# Side-chain changes in a minibinder against an actinomycete carrier domain

The binder covers a mostly helical surface of a carrier domain-containing protein from Actinomycetes. Leucine, valine, methionine and phenylalanine side chains form a nonpolar patch there, bordered by serine, threonine and acidic residues.

Target sequence: MTMNGSQQVGTDVTATMIAALAQLLNRDAATIDANSRLFEDLGIDSTGVLELLMQLEAELDVEFDAETLEPNDFETVGALAAYVAKEAAA

The 92-residue minibinder meets this surface mainly through its third and fourth helices.

Starting binder sequence: SFKKAEKKLKRLVSLTENPEAKKLVKEALDIVEKLKKEHEEEEGELNEEEIKKLEKAEGYLYRAQKKFMEEGDMKPFGIIYKIVKIIRKIIN

The predicted pose of the binder on its target:
């Protein structure tokens, strides 16, 4: 199905995030899934999460209120993707 | 604008209790305050030296963020995110 003039912002956020993480971390996207822990499994740090979220704002053409982030949102790729999807649907 | 970044930086200083993190945030604030004073207007043309100063301010904020995360304090992340976003918009 072709999306004419609109973005499926909230539908493929996890896939978009995995692709961005693969680029940021210079690793194979196939090694990353929603259960991957950002800090413990992927080794990204807080600066990397900041860069990731800014890249997603640009790719999804949305603006996040980053002050709404909670500690659990940083736990896994899936948790952070859910946060991003929630902000993007607004 | 420099004014928006300054305001958020002052807020972050006031919320920061860790002396090392507070010093880092103050270094970023000092840079933004000086550049705001020199420009007095929103987004003007920045020379290479001014861009490097703003990049240095980002570096201080990244170092402060690492200290906040080491303490388990996640609240400053969102504030720093907004400040860095404003700084990058000024540079571009």
């Amino acid at each position: 199905m072709t999306m004419n003039g609109s973005q499926q912002v909230g539908t493929d956020v996890t896939a978009t995030m995995i692709a961005a993480l693969a680029q940021l971390l210079n690793r194979d996207a196939a090694t990353i899934d929603a259960n991957s822990r950002l800090f413990e499994d992927l080794g990204i740090d807080s600066t990397g999460v900041l860069e990731l979220l800014m890249q997603l704002e640009a790719e999804l053409d949305v603006e996040f209120d980053a002050e709404t982030l909670e500690p659990n949102d940083f736990e896994t790729v899936g948790a952070l993707a859910a946060y991003v999807a929630k902000e993007a649907a607004a | 604008s420099f004014k928006k970044a300054e305001k958020k930086l002052k807020r972050l200083v006031s919320l920061t209790e860790n002396p090392e993190a507070k010093k880092l945030v103050k270094e970023a604030l000092d840079i933004v305050e000086k550049l705001k004073k020199e420009h007095e207007e929103e987004e003007g043309e920045l020379n290479e030296e001014e861009i490097k100063k703003l990049e240095k301010a980002e570096g201080y904020l990244y170092r402060a963020q690492k200290k906040f995360m080491e303490e388990g304090d996640m609240k400053p992340f969102g504030i720093i995110y907004k400040i860095v976003k404003i700084i990058r918009k000024i540079i571009n």

Nothing here is measured: both the structures and the outcomes are computed predictions. Each variant is compared with the parent sequence, the best design up to that point, and every change is in the binder.

## 1. Tyr62→Met, Lys66→Trp and Gly78→Val

On helix 3, Tyr62 rests against the target's Thr47 and Leu50 and hydrogen-bonds to its Glu51, while Lys66 forms a salt bridge with its Asp45. Gly78, on helix 4, grazes target Ala66 and Glu67. Predicted affinity falls sharply, and the changes are dropped.

Both polar links disappear. Val78 presses against target Ala66 and Glu67, and the binder's Arg11 and Ile79 lose contact with Glu67. Crowding at position 78 is plausible, though the changes cannot be separated.

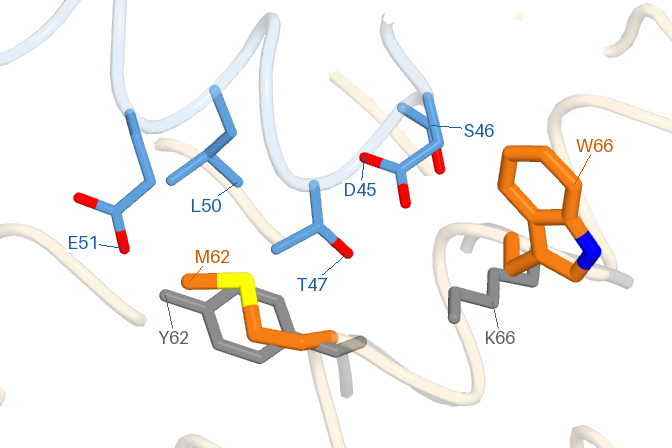
Tyr62→Met and Lys66→Trp, with old side chains in gray, new ones in orange, and target residues including Asp45, Thr47 and Glu51 in blue. Here and below, any dashes link polar atoms that lie close in one sampled model; a bond that most other predictions lack is treated as absent in the text.

## 2. Gln65→Thr, Met69→Tyr and Arg88→Asp

Gln65 and Met69, on helix 3, touch target Ser46, and Met69 also reaches Phe39. Arg88, on helix 4, pairs with target Glu51 and lies against Met54. The combination is expected to hurt greatly and is discarded.

Thr65 and Asp88 hardly reach the target, and Tyr69 keeps only Phe39. Replacing a salt bridge with a negative charge near Glu51 may contribute.

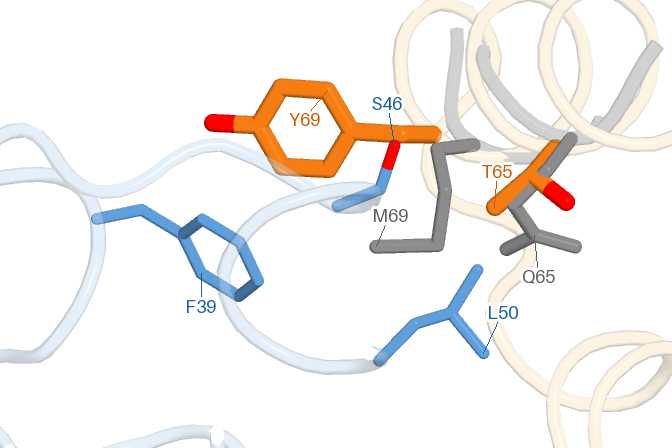
Met69→Tyr and Gln65→Thr beside target Phe39, Ser46 and Leu50.

## 3. Gln65→Ser, Phe77→Thr and Gly78→Arg

Phe77, on helix 4, sits among the target's Val49, Leu50, Leu53, Leu69 and Phe74. Gln65 touches target Ser46, and Gly78 skims Ala66 and Glu67. This variant is predicted to weaken binding severely, so the parent sequence stays.

No reliable bound arrangement emerges, leaving the new contacts unknown. Threonine may be too small and polar for the hydrophobic pocket, and arginine may lack room.

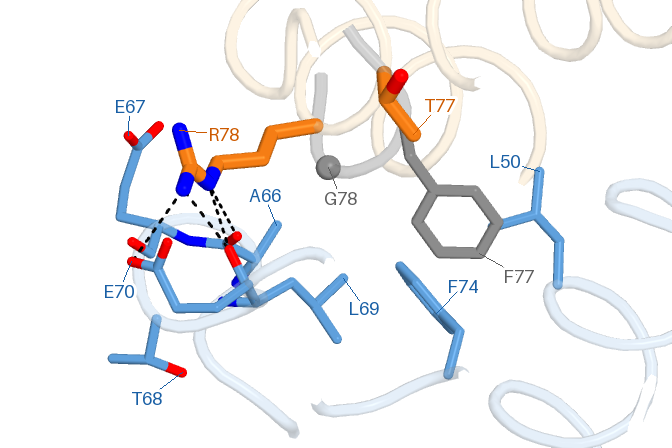
Gly78→Arg and Phe77→Thr with target Leu50, Ala66, Glu67, Leu69 and Phe74.

## 4. Arg88→Pro

Arg88 offsets the charge of target Glu51 and leans on Met54. With proline there, predicted affinity falls steeply, and arginine is retained.

Pro88 makes no lasting contact, and the binder's Tyr62 also loses its hydrogen bond to Glu51. Proline lacks the backbone NH that helices use for hydrogen bonding, so local distortion may compound the lost salt bridge.

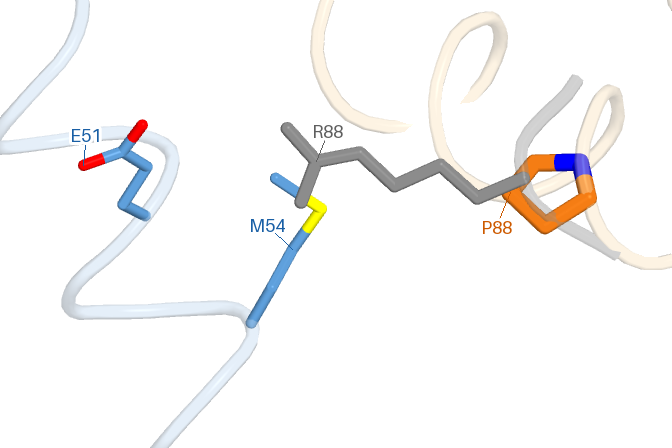
Arg88→Pro beside target Glu51 and Met54.

## 5. Lys66→Tyr

Lys66 pairs with the target's Asp45. Predicted affinity is about the same with tyrosine, and the parent sequence stands.

Tyr66 only brushes target Ser46. The salt bridge apparently adds little, as is common when water competes for the charges.

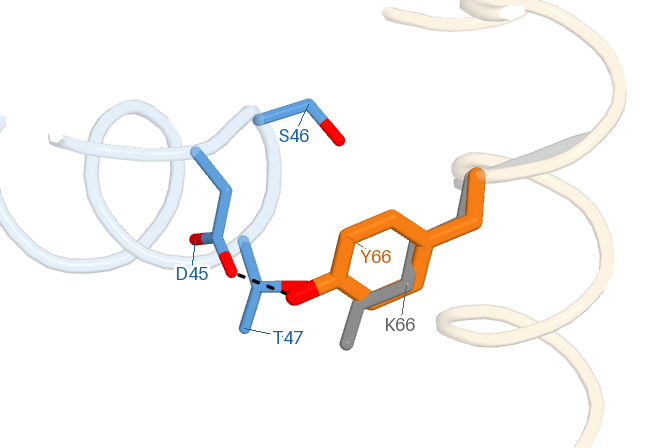
Lys66→Tyr near target Asp45, Ser46 and Thr47.

## 6. Glu50→Asp, Tyr62→Val and Lys85→Arg

Glu50, on helix 3, has no persistent target contact, while Tyr62 meets target Thr47, Leu50 and Glu51. Lys85, on helix 4, lies along target Met54 and Glu57 and forms salt bridges with Glu57 and Glu63. Together the changes are predicted to strengthen binding, and all enter the parent sequence.

Asp50 stays out of contact, and Val62 keeps only Thr47. Arg85 leaves Met54 but preserves the salt bridges, rests against Glu63 and hydrogen-bonds to the backbone of target Phe64. Arginine's broad charged group can engage several partners at once, which may explain the gain, although this variant does not isolate it.

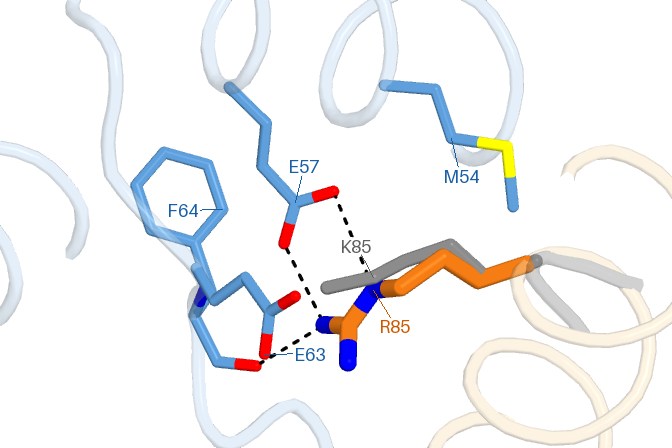
Lys85→Arg among target Met54, Glu57, Glu63 and Phe64.

## 7. Phe77→Trp

Phe77 occupies the pocket lined by target Val49, Leu50, Leu53, Leu69 and Phe74. The larger ring is expected to help, and it is carried forward.

Trp77 keeps the valine and leucines, gives up Phe74 and hydrogen-bonds to target Ser46. The binder's Met69 now reaches Phe74, while its Val84 loses Leu50. Tryptophan probably suits a greasy pocket with a polar rim because it combines a broad nonpolar face with an NH donor.

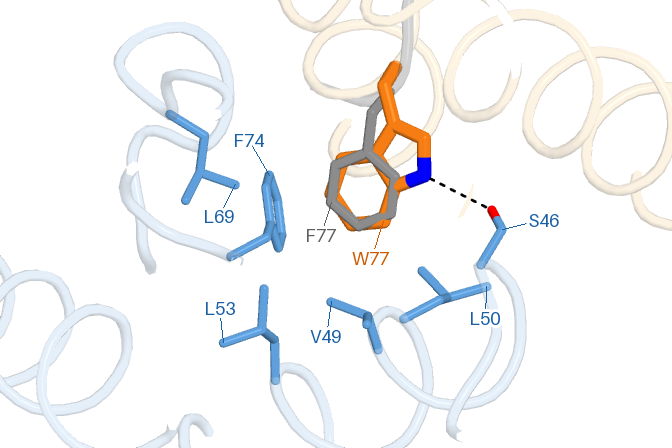
Phe77→Trp among target Ser46, Val49, Leu50, Leu53, Leu69 and Phe74.

## 8. Gln65→Lys, Lys66→Asp and Met69→Phe

Gln65 now only grazes target Ser46 and Leu50. Lys66 touches Ser46, and Met69 contacts target Phe39, Ser46 and Phe74. Predicted affinity falls, and the variant is set aside.

Lys65 gains hydrogen bonds to target Ser46 and Thr47, Phe69 keeps methionine's partners, and Asp66 makes little contact. The binder's Trp77 trades Val49 for Phe74. The contacts do not clearly explain the loss, though Asp66 might repel target Asp45.

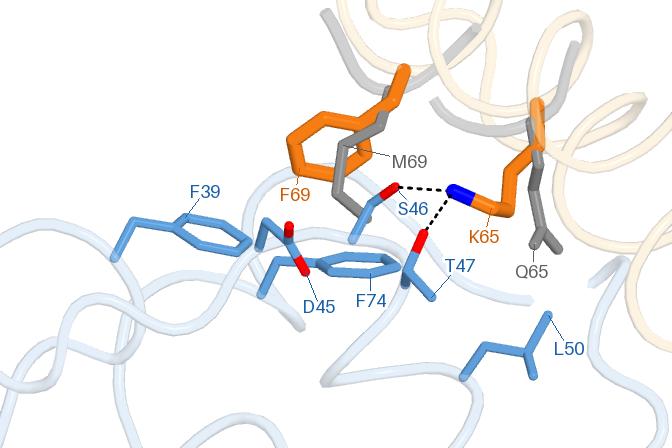
Met69→Phe and Gln65→Lys near target Phe39, Ser46, Thr47 and Phe74.

## 9. Val62→Phe

Val62 touches only Thr47 on the target. Phenylalanine is expected to make little difference, so valine stays.

Phe62 also reaches target Leu50, as does the binder's Val84 again. Extra nonpolar contact here seems to bring no net benefit.

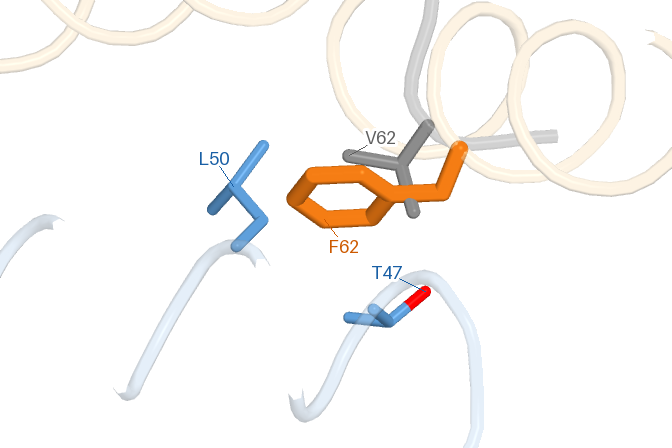
Val62→Phe beside target Thr47 and Leu50.

## 10. Lys75→Ala

Lys75, on helix 4, lies just within reach of target Glu67. Predicted affinity holds steady, and the change is not kept.

Ala75 has the same marginal contact, suggesting that lysine's charge contributes little.

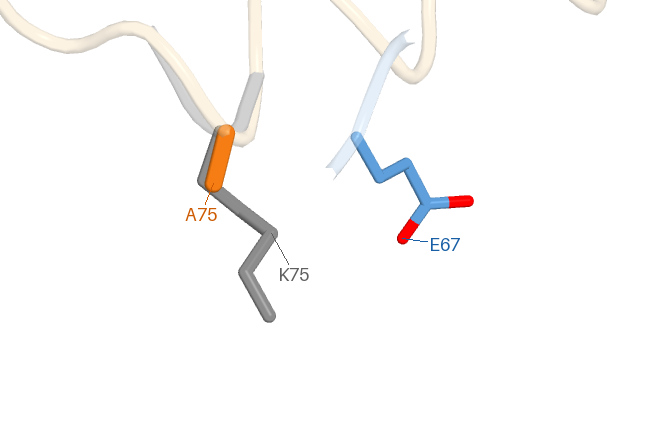
Lys75→Ala near target Glu67.

## 11. Lys75→Met

The same lysine, at the fringe of target Glu67, becomes a long, uncharged side chain. This is expected neither to help nor to hurt, and lysine remains.

Met75 scarcely meets Glu67, so the position is probably too peripheral for length to matter.

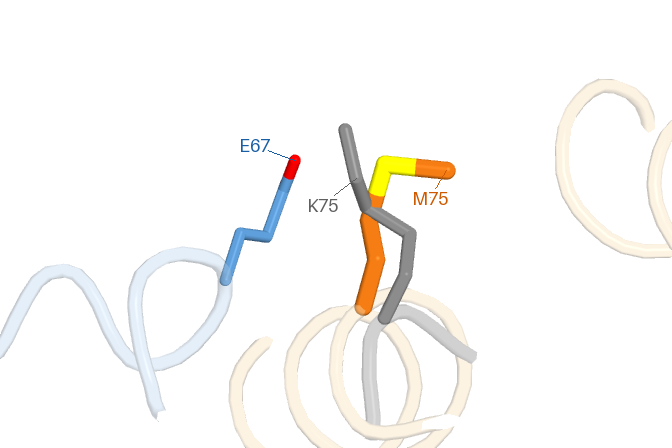
Lys75→Met near target Glu67.

## 12. Arg11→Lys

Arg11 reaches from helix 1 to form a salt bridge with target Glu67. The swap leaves predicted binding essentially unchanged and is not adopted.

Lys11 makes the same bridge, so either positive group appears adequate.

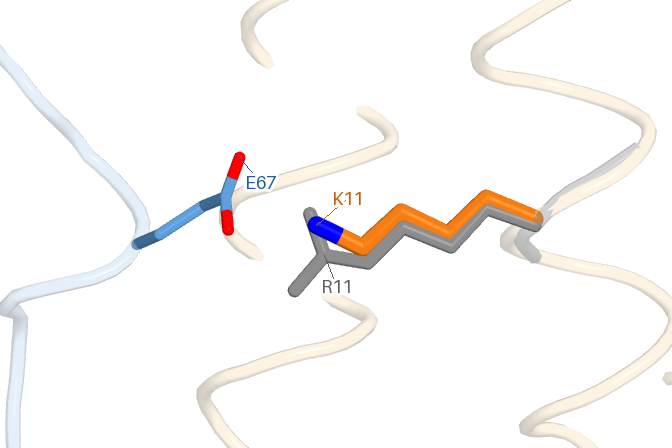
Arg11→Lys beside target Glu67.

## 13. Met74→Phe, Tyr81→Trp and Lys82→Ala

All lie on helix 4. Met74 touches target Glu70, Pro71 and Phe74, and Lys82 pairs with target Asp65 and Glu67. Tyr81 nestles among target Leu50, Leu53, Met54, Glu57 and Ala66, hydrogen-bonding to Glu57 and the backbone of Leu53 and Met54. A large fall in predicted affinity rules the variant out.

The binder cannot be placed with confidence. Tryptophan lacks tyrosine's hydroxyl and alanine cannot form salt bridges, so either could contribute, as could the rigid ring at position 74.

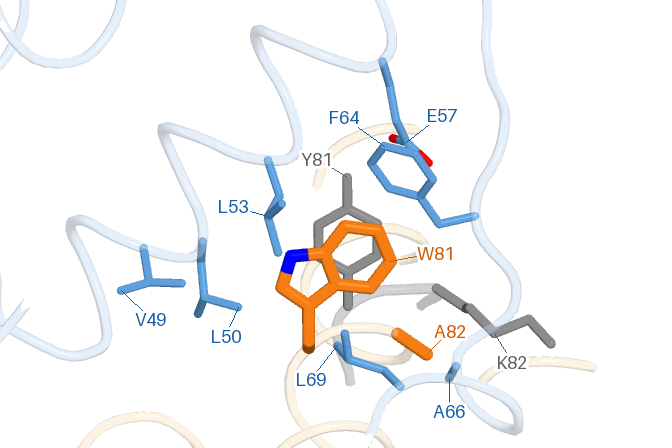
Tyr81→Trp and Lys82→Ala with target Leu50, Leu53, Glu57 and Ala66.

## 14. Gly72→Ala

Gly72, in the loop between helices 3 and 4, lightly touches target Pro71. Predicted affinity hardly moves, and glycine is kept.

Ala72 is similarly peripheral, so the loop seems to accept a methyl group without gaining from it.

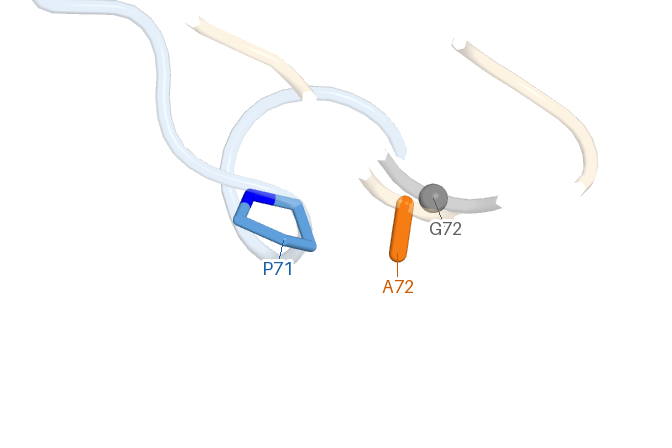
Gly72→Ala near target Pro71.

## 15. Met69→Lys

Met69 lies against target Phe39, Ser46 and Phe74. Lysine is predicted to bind about equally well, leaving the parent sequence in place.

Lys69 loses Phe39 but retains the others, perhaps because its long carbon chain substitutes for methionine's.

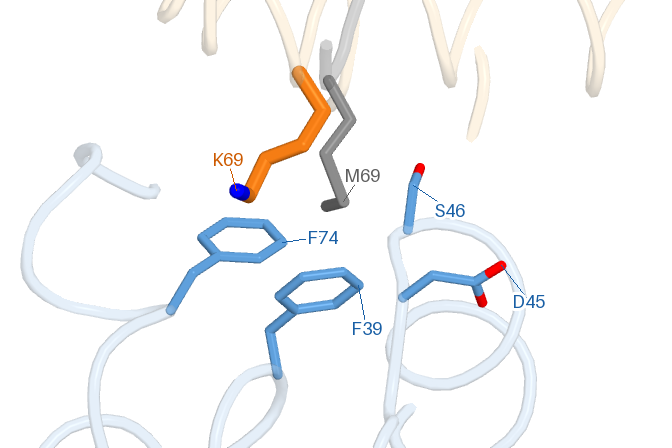
Met69→Lys with target Phe39, Asp45, Ser46 and Phe74.

## 16. Gln65→Tyr, Gly78→Tyr and Tyr81→Trp

Gln65 skims target Ser46 and Leu50, and Gly78 skims Ala66 and Glu67. Tyr81 makes its nonpolar contacts and hydrogen bonds around target Leu53, Met54 and Glu57. These changes are expected to hurt badly and are rejected.

The prediction yields no dependable complex. Every new side chain is larger, so overcrowding is plausible, but no single change can be blamed.

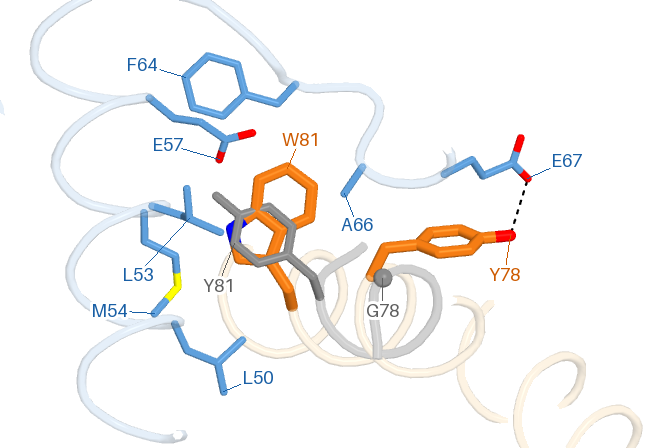
Tyr81→Trp and Gly78→Tyr with target Leu53, Met54, Glu57, Ala66 and Glu67.

## What this target wants from a binder

The best design is variant 7, which carries Glu50→Asp, Tyr62→Val, Phe77→Trp and Lys85→Arg. Its interface is confidently modelled, and it is predicted to bind far better than the starting design.

Final binder sequence: SFKKAEKKLKRLVSLTENPEAKKLVKEALDIVEKLKKEHEEEEGELNEEDIKKLEKAEGYLVRAQKKFMEEGDMKPWGIIYKIVRIIRKIIN

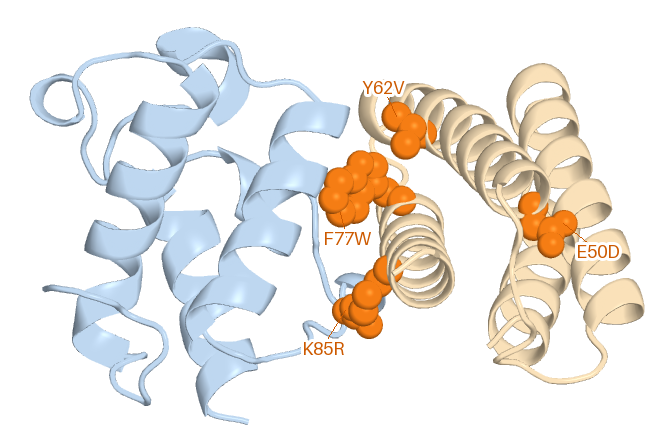
The whole final complex, with the target pale blue, the binder pale orange and side chains that differ from the start as orange spheres.

The predictions favor an interface carried by helix 4, with aromatic residues at its center. Trp77 fills the target's leucine-rich pocket and hydrogen-bonds at its rim, Tyr81 joins nonpolar packing to polar contacts, and Met74 and Val84 add hydrophobic contact on either side.

Around this center, the favored design sets positive side chains against the target's acids: Arg11 with Glu67, Lys82 with Asp65 and Glu67, Arg85 with Glu57 and Glu63, Arg88 with Glu51, and Lys89 with Glu63. Binder positions 11, 62, 66, 69, 72 and 75 tolerate the single changes tried, without predicted gain.

The predictions argue most directly against proline at binder position 88. Aspartate at 66 or 88, threonine at 77, tryptophan at 81 and added bulk at Gly78 also merit caution, although each appears only alongside other changes.